Target, a PadR family transcriptional regulator from Gemmatimonadota: MTALAPRDLLILAVLADGPSHGYGIIKAVEDRSEHDVLLDPANLYRCLRRMSADGWIDEVEARTGDDRRRTYRITAKGRAILRHEARRLESLLRGLRPSLAGQKR

Starting nanobody binder, numbered sequentially along its chain: EVQLVESGGGLVQTGGSLRLSCTASGSIANLLWMGWYRQVPGTQYELVAGITRDGSIRYEDSVKGRFTISRDNAKNTLYLQMNSLKPEDTGMYYCAGMDERTFDLSWGQGTQVTVSS

The predicted pose of the binder on its target:
């Protein structure tokens, strides 16, 4: 399993918290990255299309009535991908902690 | 629902200037995002400049200092002032806007910009 790009990781993490519309995803990714990861709408929809084709997310069907917005949700496969990446990153962080914390002995 | 029409493209020499306009069929004040994108044949679209409804502006690094995005809500028009044009700026330029009701992106038909050396 290949490491995720930071943008893809953040999109999946946002959708793991719940289904969201495209603009909601943009704002949440920017907020979580403290504005280090910026998405324009065209780039976002390119990523969402790719993730949907890979089975990591689905578009929710209900775009009837008053809600004409496309909503996306994470799938079980997408959650497995996100969980695997989170474990990988936590392991890397554990390896770094002695170096970062041990300047005084 | 929002229809976007670009104009102002053309042939210009290196170092020259062009001003692109994008006129909307409805109020642009309701668009959450508007942007200019460009495509060189055989490549993906790339963001050139974008502006949010609250006025935050973003430029691609290669155009900073040369291009200026602006909008006039009263005229329902988005502008891209392009100065100090280079041959690598050649491409089809598209206006896009994100509707607050659908969060879908509406695109114009594009206007060709060609910069000769």
């Amino acid at each position: 399993m290949t490491a995720l790009a930071p943008r893809d990781l953040l999109i999946l993490a946002v959708l793991a918290d719940g289904p969201s519309h495209g603009y909601g995803i943009i704002k949440a990714v920017e907020d979580r990255s403290e504005h280090d990861v910026l998405l324009d709408p065209a780039n976002l929809y390119r990523c969402l299309r790719r993730m949907s084709a890979d089975g990591w997310i689905d578009e929710v069907e209900a775009r009837t009535g008053d809600d004409r917005r496309r909503t996306y949700r994470i799938t079980a496969k997408g959650r497995a991908i996100l969980r695997h990446e989170a474990r990988r990153l936590e392991s890397l962080l554990r390896g770094l902690r002695p170096s970062l914390a041990g300047q005084k002995r | 629902e929002v229809q976007l029409v670009e104009s102002g493209g053309g042939l210009v020499q290196t170092g020259g200037s062009l001003r692109l306009s994008c006129t909307a069929s409805g109020s642009i004040a309701n668009l959450l995002w508007m942007g200019w994108y460009r495509q060189v044949p055989g490549t993906q679209y790339e963001l050139v400049a974008g502006i949010t409804r609250d006025g935050s502006i973003r430029y691609e690094d290669s155009v900073k200092g040369r291009f200026t995005i602006s909008r006039d809500n009263a005229k329902n028009t988005l502008y891209l002032q392009m100065n100090s044009l280079k041959p690598e700026d050649t491409g089809m330029y598209y206006c896009a806007g994100m509707d607050e009701r659908t969060f879908d992106l509406s695109w114009g038909q594009g206007t060709q910009v060609t910069v000769s050396s």

All structures and binding effects described here come from computation rather than measurement.

## Step 1

L32I alters CDR1, where Leu32 lies against target Tyr23. The substitution is predicted to be deleterious relative to the parent (the best design so far) and is dropped. No reliable binding mode emerges, and the contacts do not explain why so conservative a change matters.

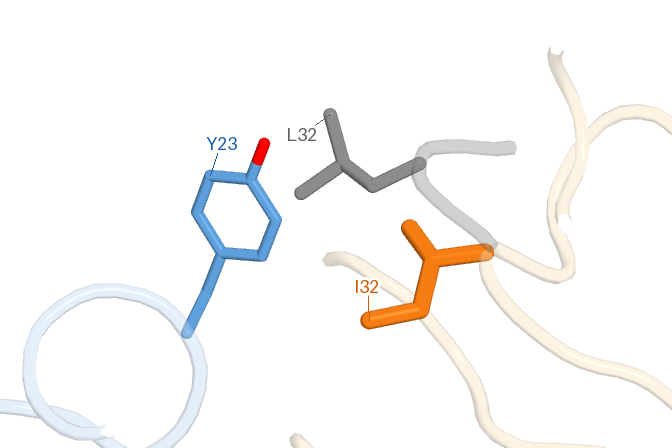
L32I beside target Tyr23, with the old side chain gray, the new one orange and target residues blue. These views use one predicted model apiece and draw its polar contacts as dashes; the text counts only contacts that most of the models share.

## Step 2

R101W replaces a CDR3 arginine that only grazes target Arg68 and Arg69. It is expected to reduce affinity, and the parent stands. The variant cannot be placed with confidence; a rigid indole may fit poorly beside this polar target loop.

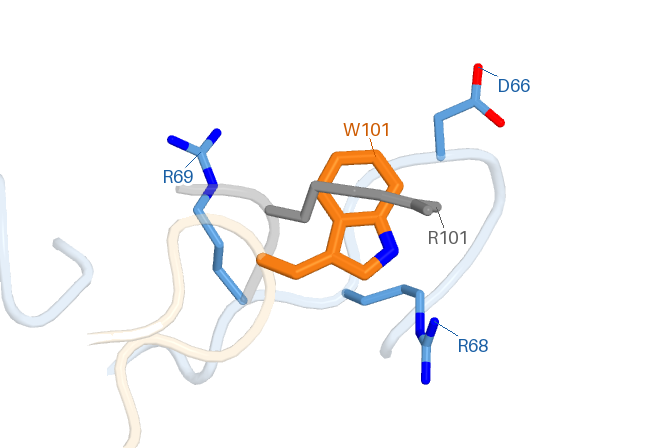
R101W with target Asp66, Arg68 and Arg69.

## Step 3

R58L+F103P+L105N changes CDR2 and CDR3. Arg58 contacts target Leu38, and Leu105 covers target Pro41 and Ala42. Phe103 meets target His21, Tyr23 and Arg69, while its backbone hydrogen-bonds to target Tyr45. The combination is predicted to be strongly deleterious and is discarded. Its orientation is uncertain. Proline may distort CDR3 and asparagine may suit the nonpolar patch poorly, but their effects cannot be separated.

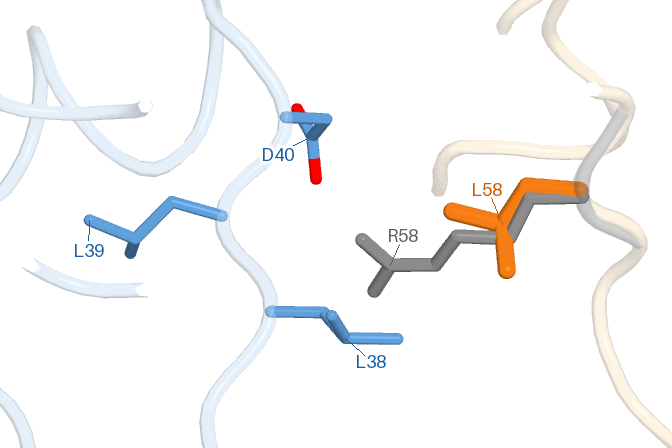
R58L, overlaid on the parent's pose, with target Leu38, Leu39 and Asp40.

## Step 4

T52N+I57K+F103A changes two CDR2 residues that lack stable target contacts and removes the ring lying against target His21, Tyr23 and Arg69. Affinity is expected to rise, making this variant the parent. Asn52 and Lys57 also form no lasting contacts, while Ala103 keeps only the backbone hydrogen bond to target Tyr45. A smaller residue may let CDR3 settle more easily, although no single substitution can be credited.

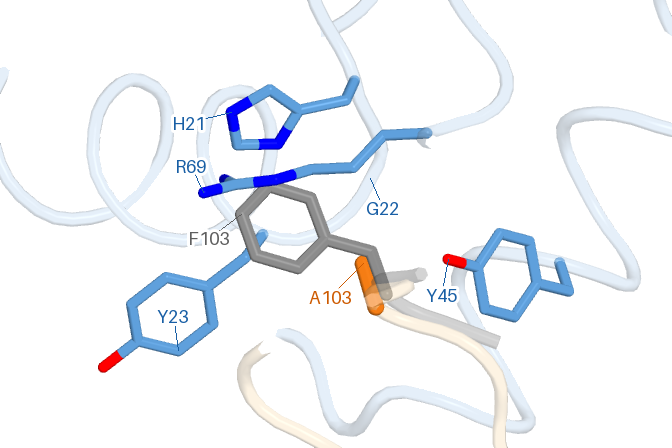
F103A with target His21, Gly22, Tyr23, Tyr45 and Arg69.

## Step 5

W33V+R53D+E100K touches all three CDRs. Trp33 rests on target Asp40 and Pro41, Arg53 has no consistent partner, and Glu100 brushes target Arg69. A large loss of affinity is expected, so the parent is kept. No dependable complex is obtained. Lost aromatic packing and a lysine near the target's arginine-rich loop are both plausible causes.

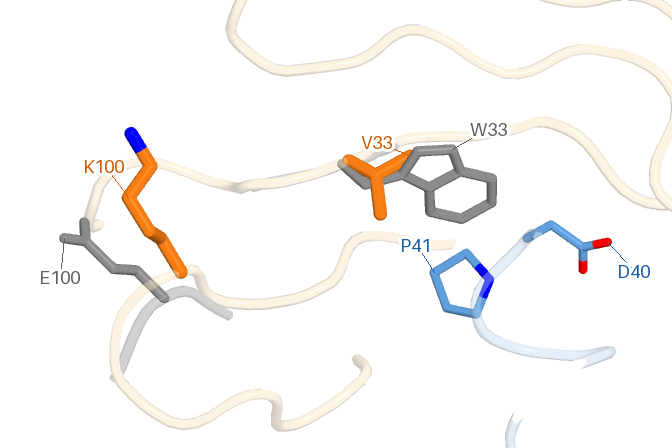
W33V and E100K, superimposed on the parent's pose, with target Asp40 and Pro41.

## Step 6

R101E reverses the charge of a CDR3 residue in marginal contact with target Arg69. The predicted effect is neutral, and Arg101 stays. Glutamate only skims target Arg68 and Arg69, suggesting that charge matters little here in this parent.

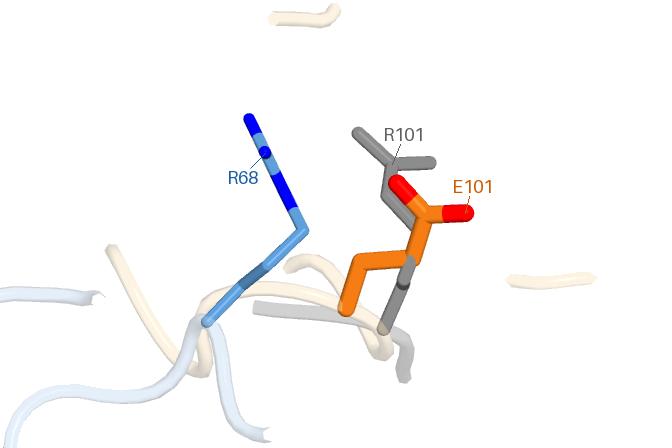
R101E beside target Arg68.

## Step 7

T102F puts an aromatic ring in CDR3, where threonine scarcely reaches target Arg69. It is predicted to be beneficial and is carried forward. Phe102 itself only grazes target Tyr45 and Arg70. However, binder Met98 gains packing against target Gly22 and Ile26, and binder Glu100 hydrogen-bonds to the target's Gly22 backbone, while the bond from binder Ala103 to target Tyr45 disappears. The benefit is probably indirect, through a reseated CDR3.

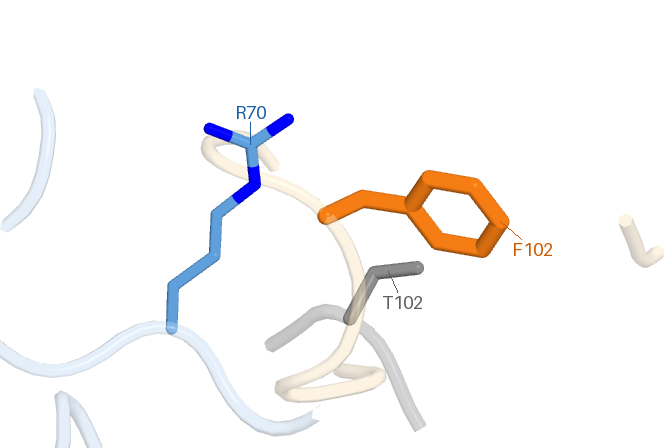
T102F near target Arg70, with the parent overlaid on the new pose.

## Step 8

A103D adds a carboxylate where CDR3's Ala103 now sits against target Arg70. Expected to reduce affinity, it is not retained. Asp103 hydrogen-bonds to target Tyr45 and the Gly22 backbone and contacts target Arg69 and Arg70. Meanwhile, binder Met98 loses target Gly22 and Ile26, and binder Glu100 loses its bond to that glycine. The aspartate seems to displace more valuable interactions than it supplies.

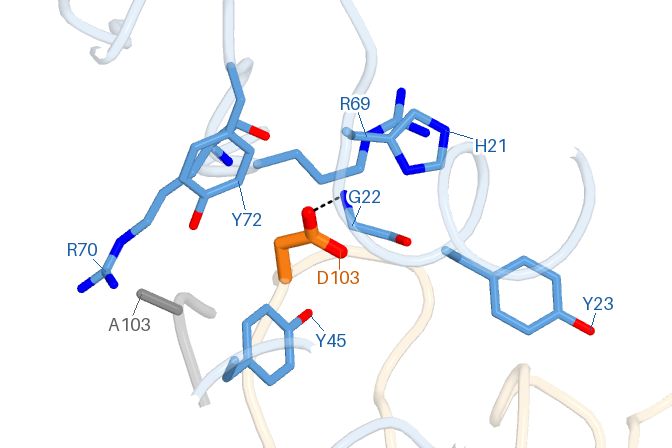
A103D with target Gly22, Tyr45, Arg69, Arg70 and neighbors, the parent overlaid on the new pose.

## Step 9

R101T shortens a CDR3 residue that now leans on target Arg68 and hydrogen-bonds through its backbone to target Arg70. The prediction is strongly deleterious, and the parent remains. No convincing pose results. Since glutamate was tolerated in an earlier parent, threonine's short, branched shape is a likelier cause than the lost charge.

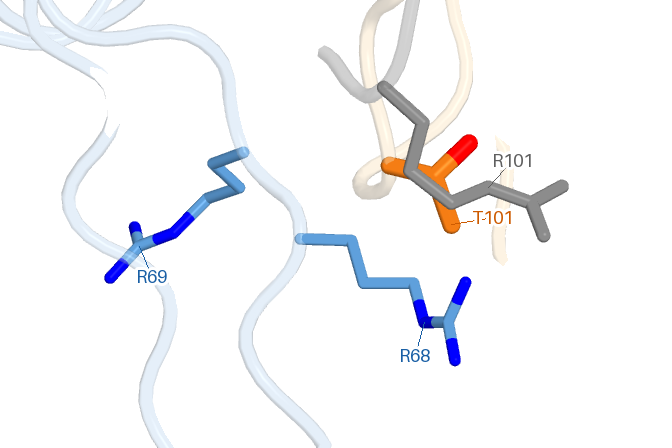
R101T, placed on the parent's pose, with target Arg68 and Arg69.

## Step 10

D99N neutralizes a CDR3 aspartate with only a glancing contact to target Tyr45. It is expected to reduce affinity and is set aside. Asn99 has no persistent target contact, and neighboring Glu100 loses both its packing on target Tyr23 and its bonds to the target's Gly22 and Tyr23 backbone. Asp99 may therefore help hold CDR3 in shape.

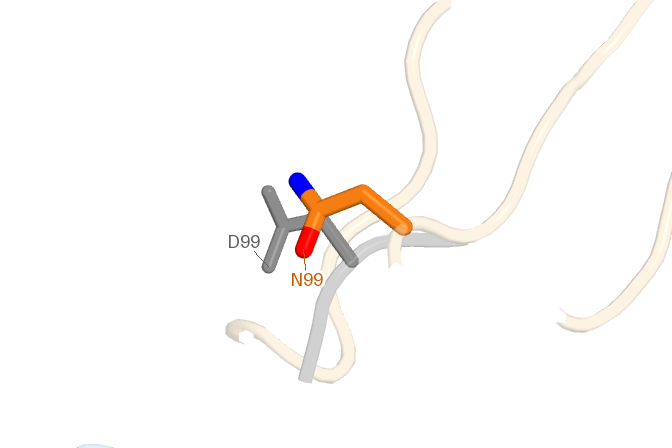
D99N, with no target residue close enough to draw.

## Step 11

W33L+R101N+D104V replaces CDR1's Trp33, which covers target Pro41, and two CDR3 residues: Arg101, which engages target Arg68 and Arg70, and Asp104, now salt-bridged to target Arg49. The set is predicted to be highly deleterious and is rejected. The binding geometry becomes uncertain. Valine cannot form the salt bridge, but any of the substitutions could contribute.

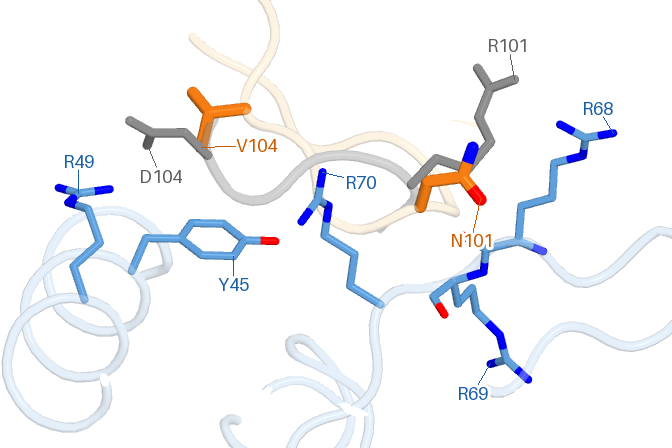
R101N and D104V, overlaid on the parent's pose, with target Tyr45, Arg49, Arg68, Arg69 and Arg70.

## Step 12

E100L makes a CDR3 glutamate nonpolar. Glu100 hydrogen-bonds to the backbone of target Gly22 and Tyr23, lies against target Tyr23 and Arg69, and pairs backbone to backbone with target Arg70. Affinity is expected to fall sharply, so Glu100 is kept. The variant lacks a reliable pose, probably because leucine cannot accept hydrogen bonds from the backbone at the start of the target helix.

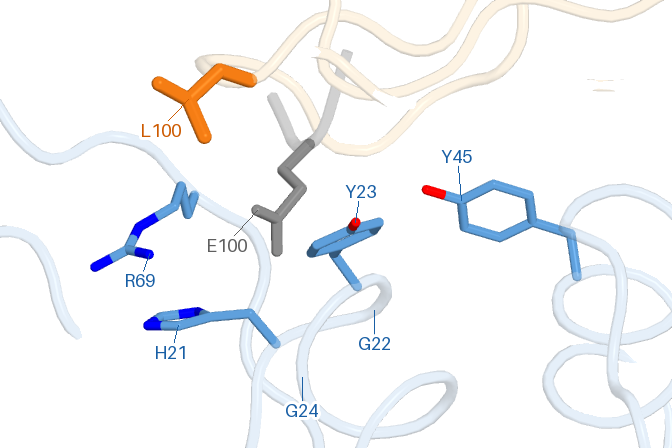
E100L, superimposed on the parent's pose, with target Gly22, Tyr23, Arg69 and neighbors.

## Step 13

L32I is tried in the current parent, where CDR1's Leu32 still contacts target Tyr23. This time it is predicted to be beneficial, and the variant becomes the parent. Ile32 keeps the contact, and binder Asn52 now packs against the same tyrosine, although binder Arg101 loses its backbone bond to target Arg70. The contrast with step 1 suggests that isoleucine's fit depends on substitutions adopted since.

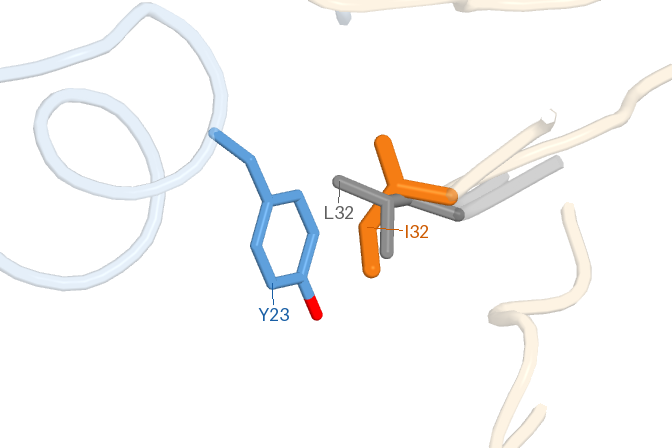
L32I next to target Tyr23.

## Step 14

D104F exchanges the CDR3 aspartate paired with target Arg49 for an aromatic residue. A large drop in affinity is expected, leaving the parent in place. No well-defined complex is found. Loss of the charge pair is a likely cause, perhaps compounded by the ring's bulk.

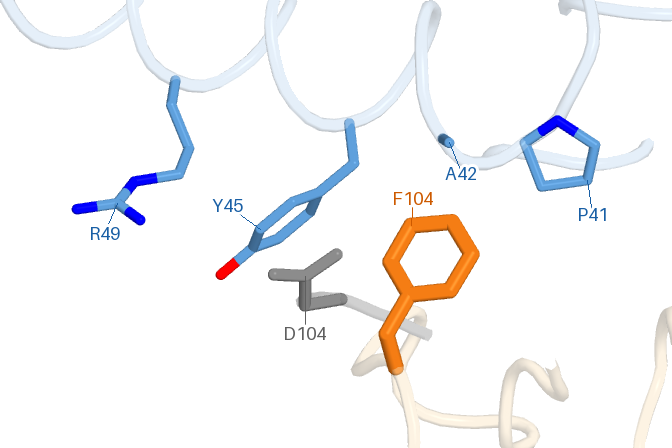
D104F with target Pro41, Ala42, Tyr45 and Arg49.

## Step 15

F102W enlarges the CDR3 ring that lightly touches target Tyr45 and Arg70. The substitution is predicted to be markedly deleterious and is dropped. Trp102 packs against target Arg68, but binder Asn52 loses its packing on target Tyr23, binder Met98 leaves target Ile26, and binder Glu100 loses its bond to the target's Tyr23 backbone. The larger ring apparently unseats the arrangement that phenylalanine supports.

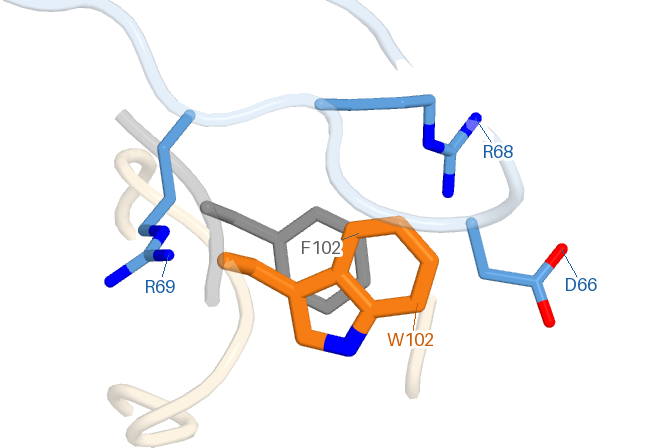
F102W with target Asp66, Arg68 and Arg69, the parent overlaid on the new pose.

## Step 16

N52S+R58K+D104A alters three polar contacts. In CDR2, Asn52 packs against and hydrogen-bonds to target Tyr23, and Arg58 forms a salt bridge with target Glu30; in CDR3, Asp104 pairs with target Arg49. The combination is expected to reduce affinity greatly and is not adopted. Lys58 preserves its salt bridge, but Ser52 and Ala104 have no stable partners. The binder shifts: its framework Tyr37 loses a bond to the target's Ala42 backbone, and its Met98 leaves target Tyr23 and Ile26. Both shortened side chains may contribute.

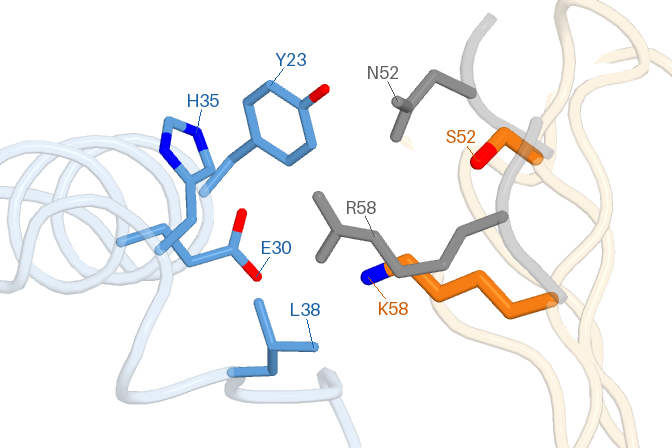
R58K and N52S with target Tyr23, Glu30, His35 and Leu38.

## Step 17

I32L+N52S+R58K restores the CDR1 leucine and repeats the CDR2 substitutions. In the parent, Ile32 and Asn52 contact target Tyr23, and Arg58 pairs with target Glu30. This variant is also predicted to be strongly deleterious and is discarded. Leu32 and Lys58 maintain their contacts, and binder Trp33 gains one with target Tyr23, but Ser52 hardly reaches that ring. The lost Asn52 hydrogen bond may matter, though it is not tested alone, and step 13 already favors isoleucine at position 32.

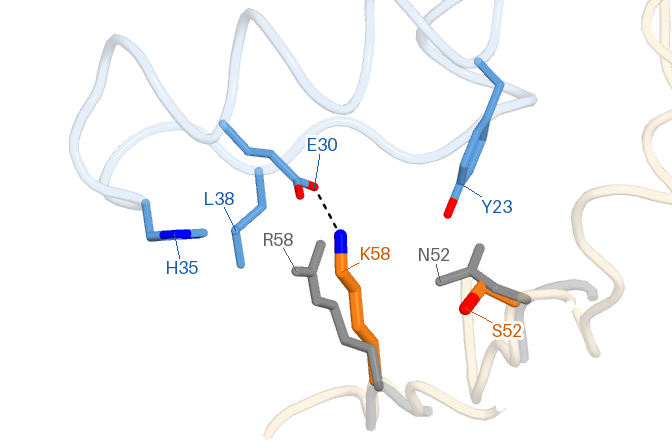
R58K and N52S alongside target Tyr23, Glu30, His35 and Leu38.

## Final design and target preferences

The best design, from step 13, carries L32I+T52N+I57K+T102F+F103A. Its interface is modelled with confidence, and it is expected to bind far more tightly than the starting nanobody.

Final sequence: EVQLVESGGGLVQTGGSLRLSCTASGSIANLIWMGWYRQVPGTQYELVAGINRDGSKRYEDSVKGRFTISRDNAKNTLYLQMNSLKPEDTGMYYCAGMDERFADLSWGQGTQVTVSS

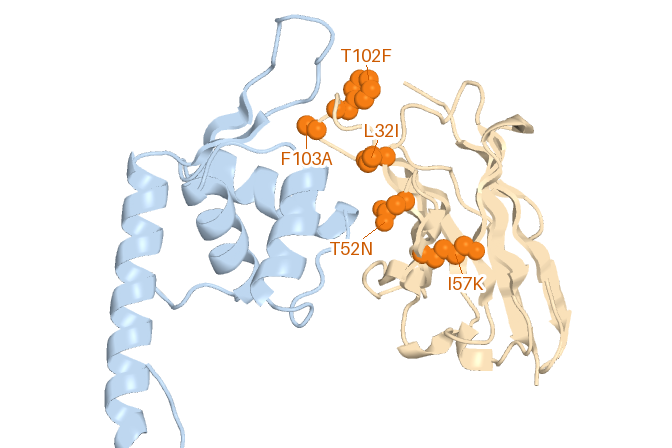
The final complex, with the target pale blue, the binder pale orange and side chains that differ from the start as orange spheres.

The predictions favor surrounding target Tyr23 with binder Ile32, Asn52, Met98 and Glu100. Methionine also supplies flexible nonpolar packing against target Gly22, Ile26, Pro41 and Tyr45. The target's Pro41 and Ala42 patch is covered by the binder's hydrophobic Trp33, Leu105 and framework Trp107, while framework Tyr37 and Leu47 meet target Asp40, the tyrosine by a hydrogen bond.

Complementary charges complete the modelled interface. Binder Glu100 pairs with target Arg69 and bonds to the target's Tyr23 and Arg70 backbone, binder Asp104 pairs with target Arg49, and binder Arg58 with target Glu30. Within CDR3, the predictions prefer aspartate at 99, a long polar side chain at 101, phenylalanine at 102 and probably a small residue at 103.

They disfavor nonpolar replacements at binder positions 100 and 104, tryptophan at 101 or 102, threonine at 101 and aspartate at 103. Shrinking binder Trp33 or Asn52 also looks unfavorable, although the evidence comes only from combined substitutions.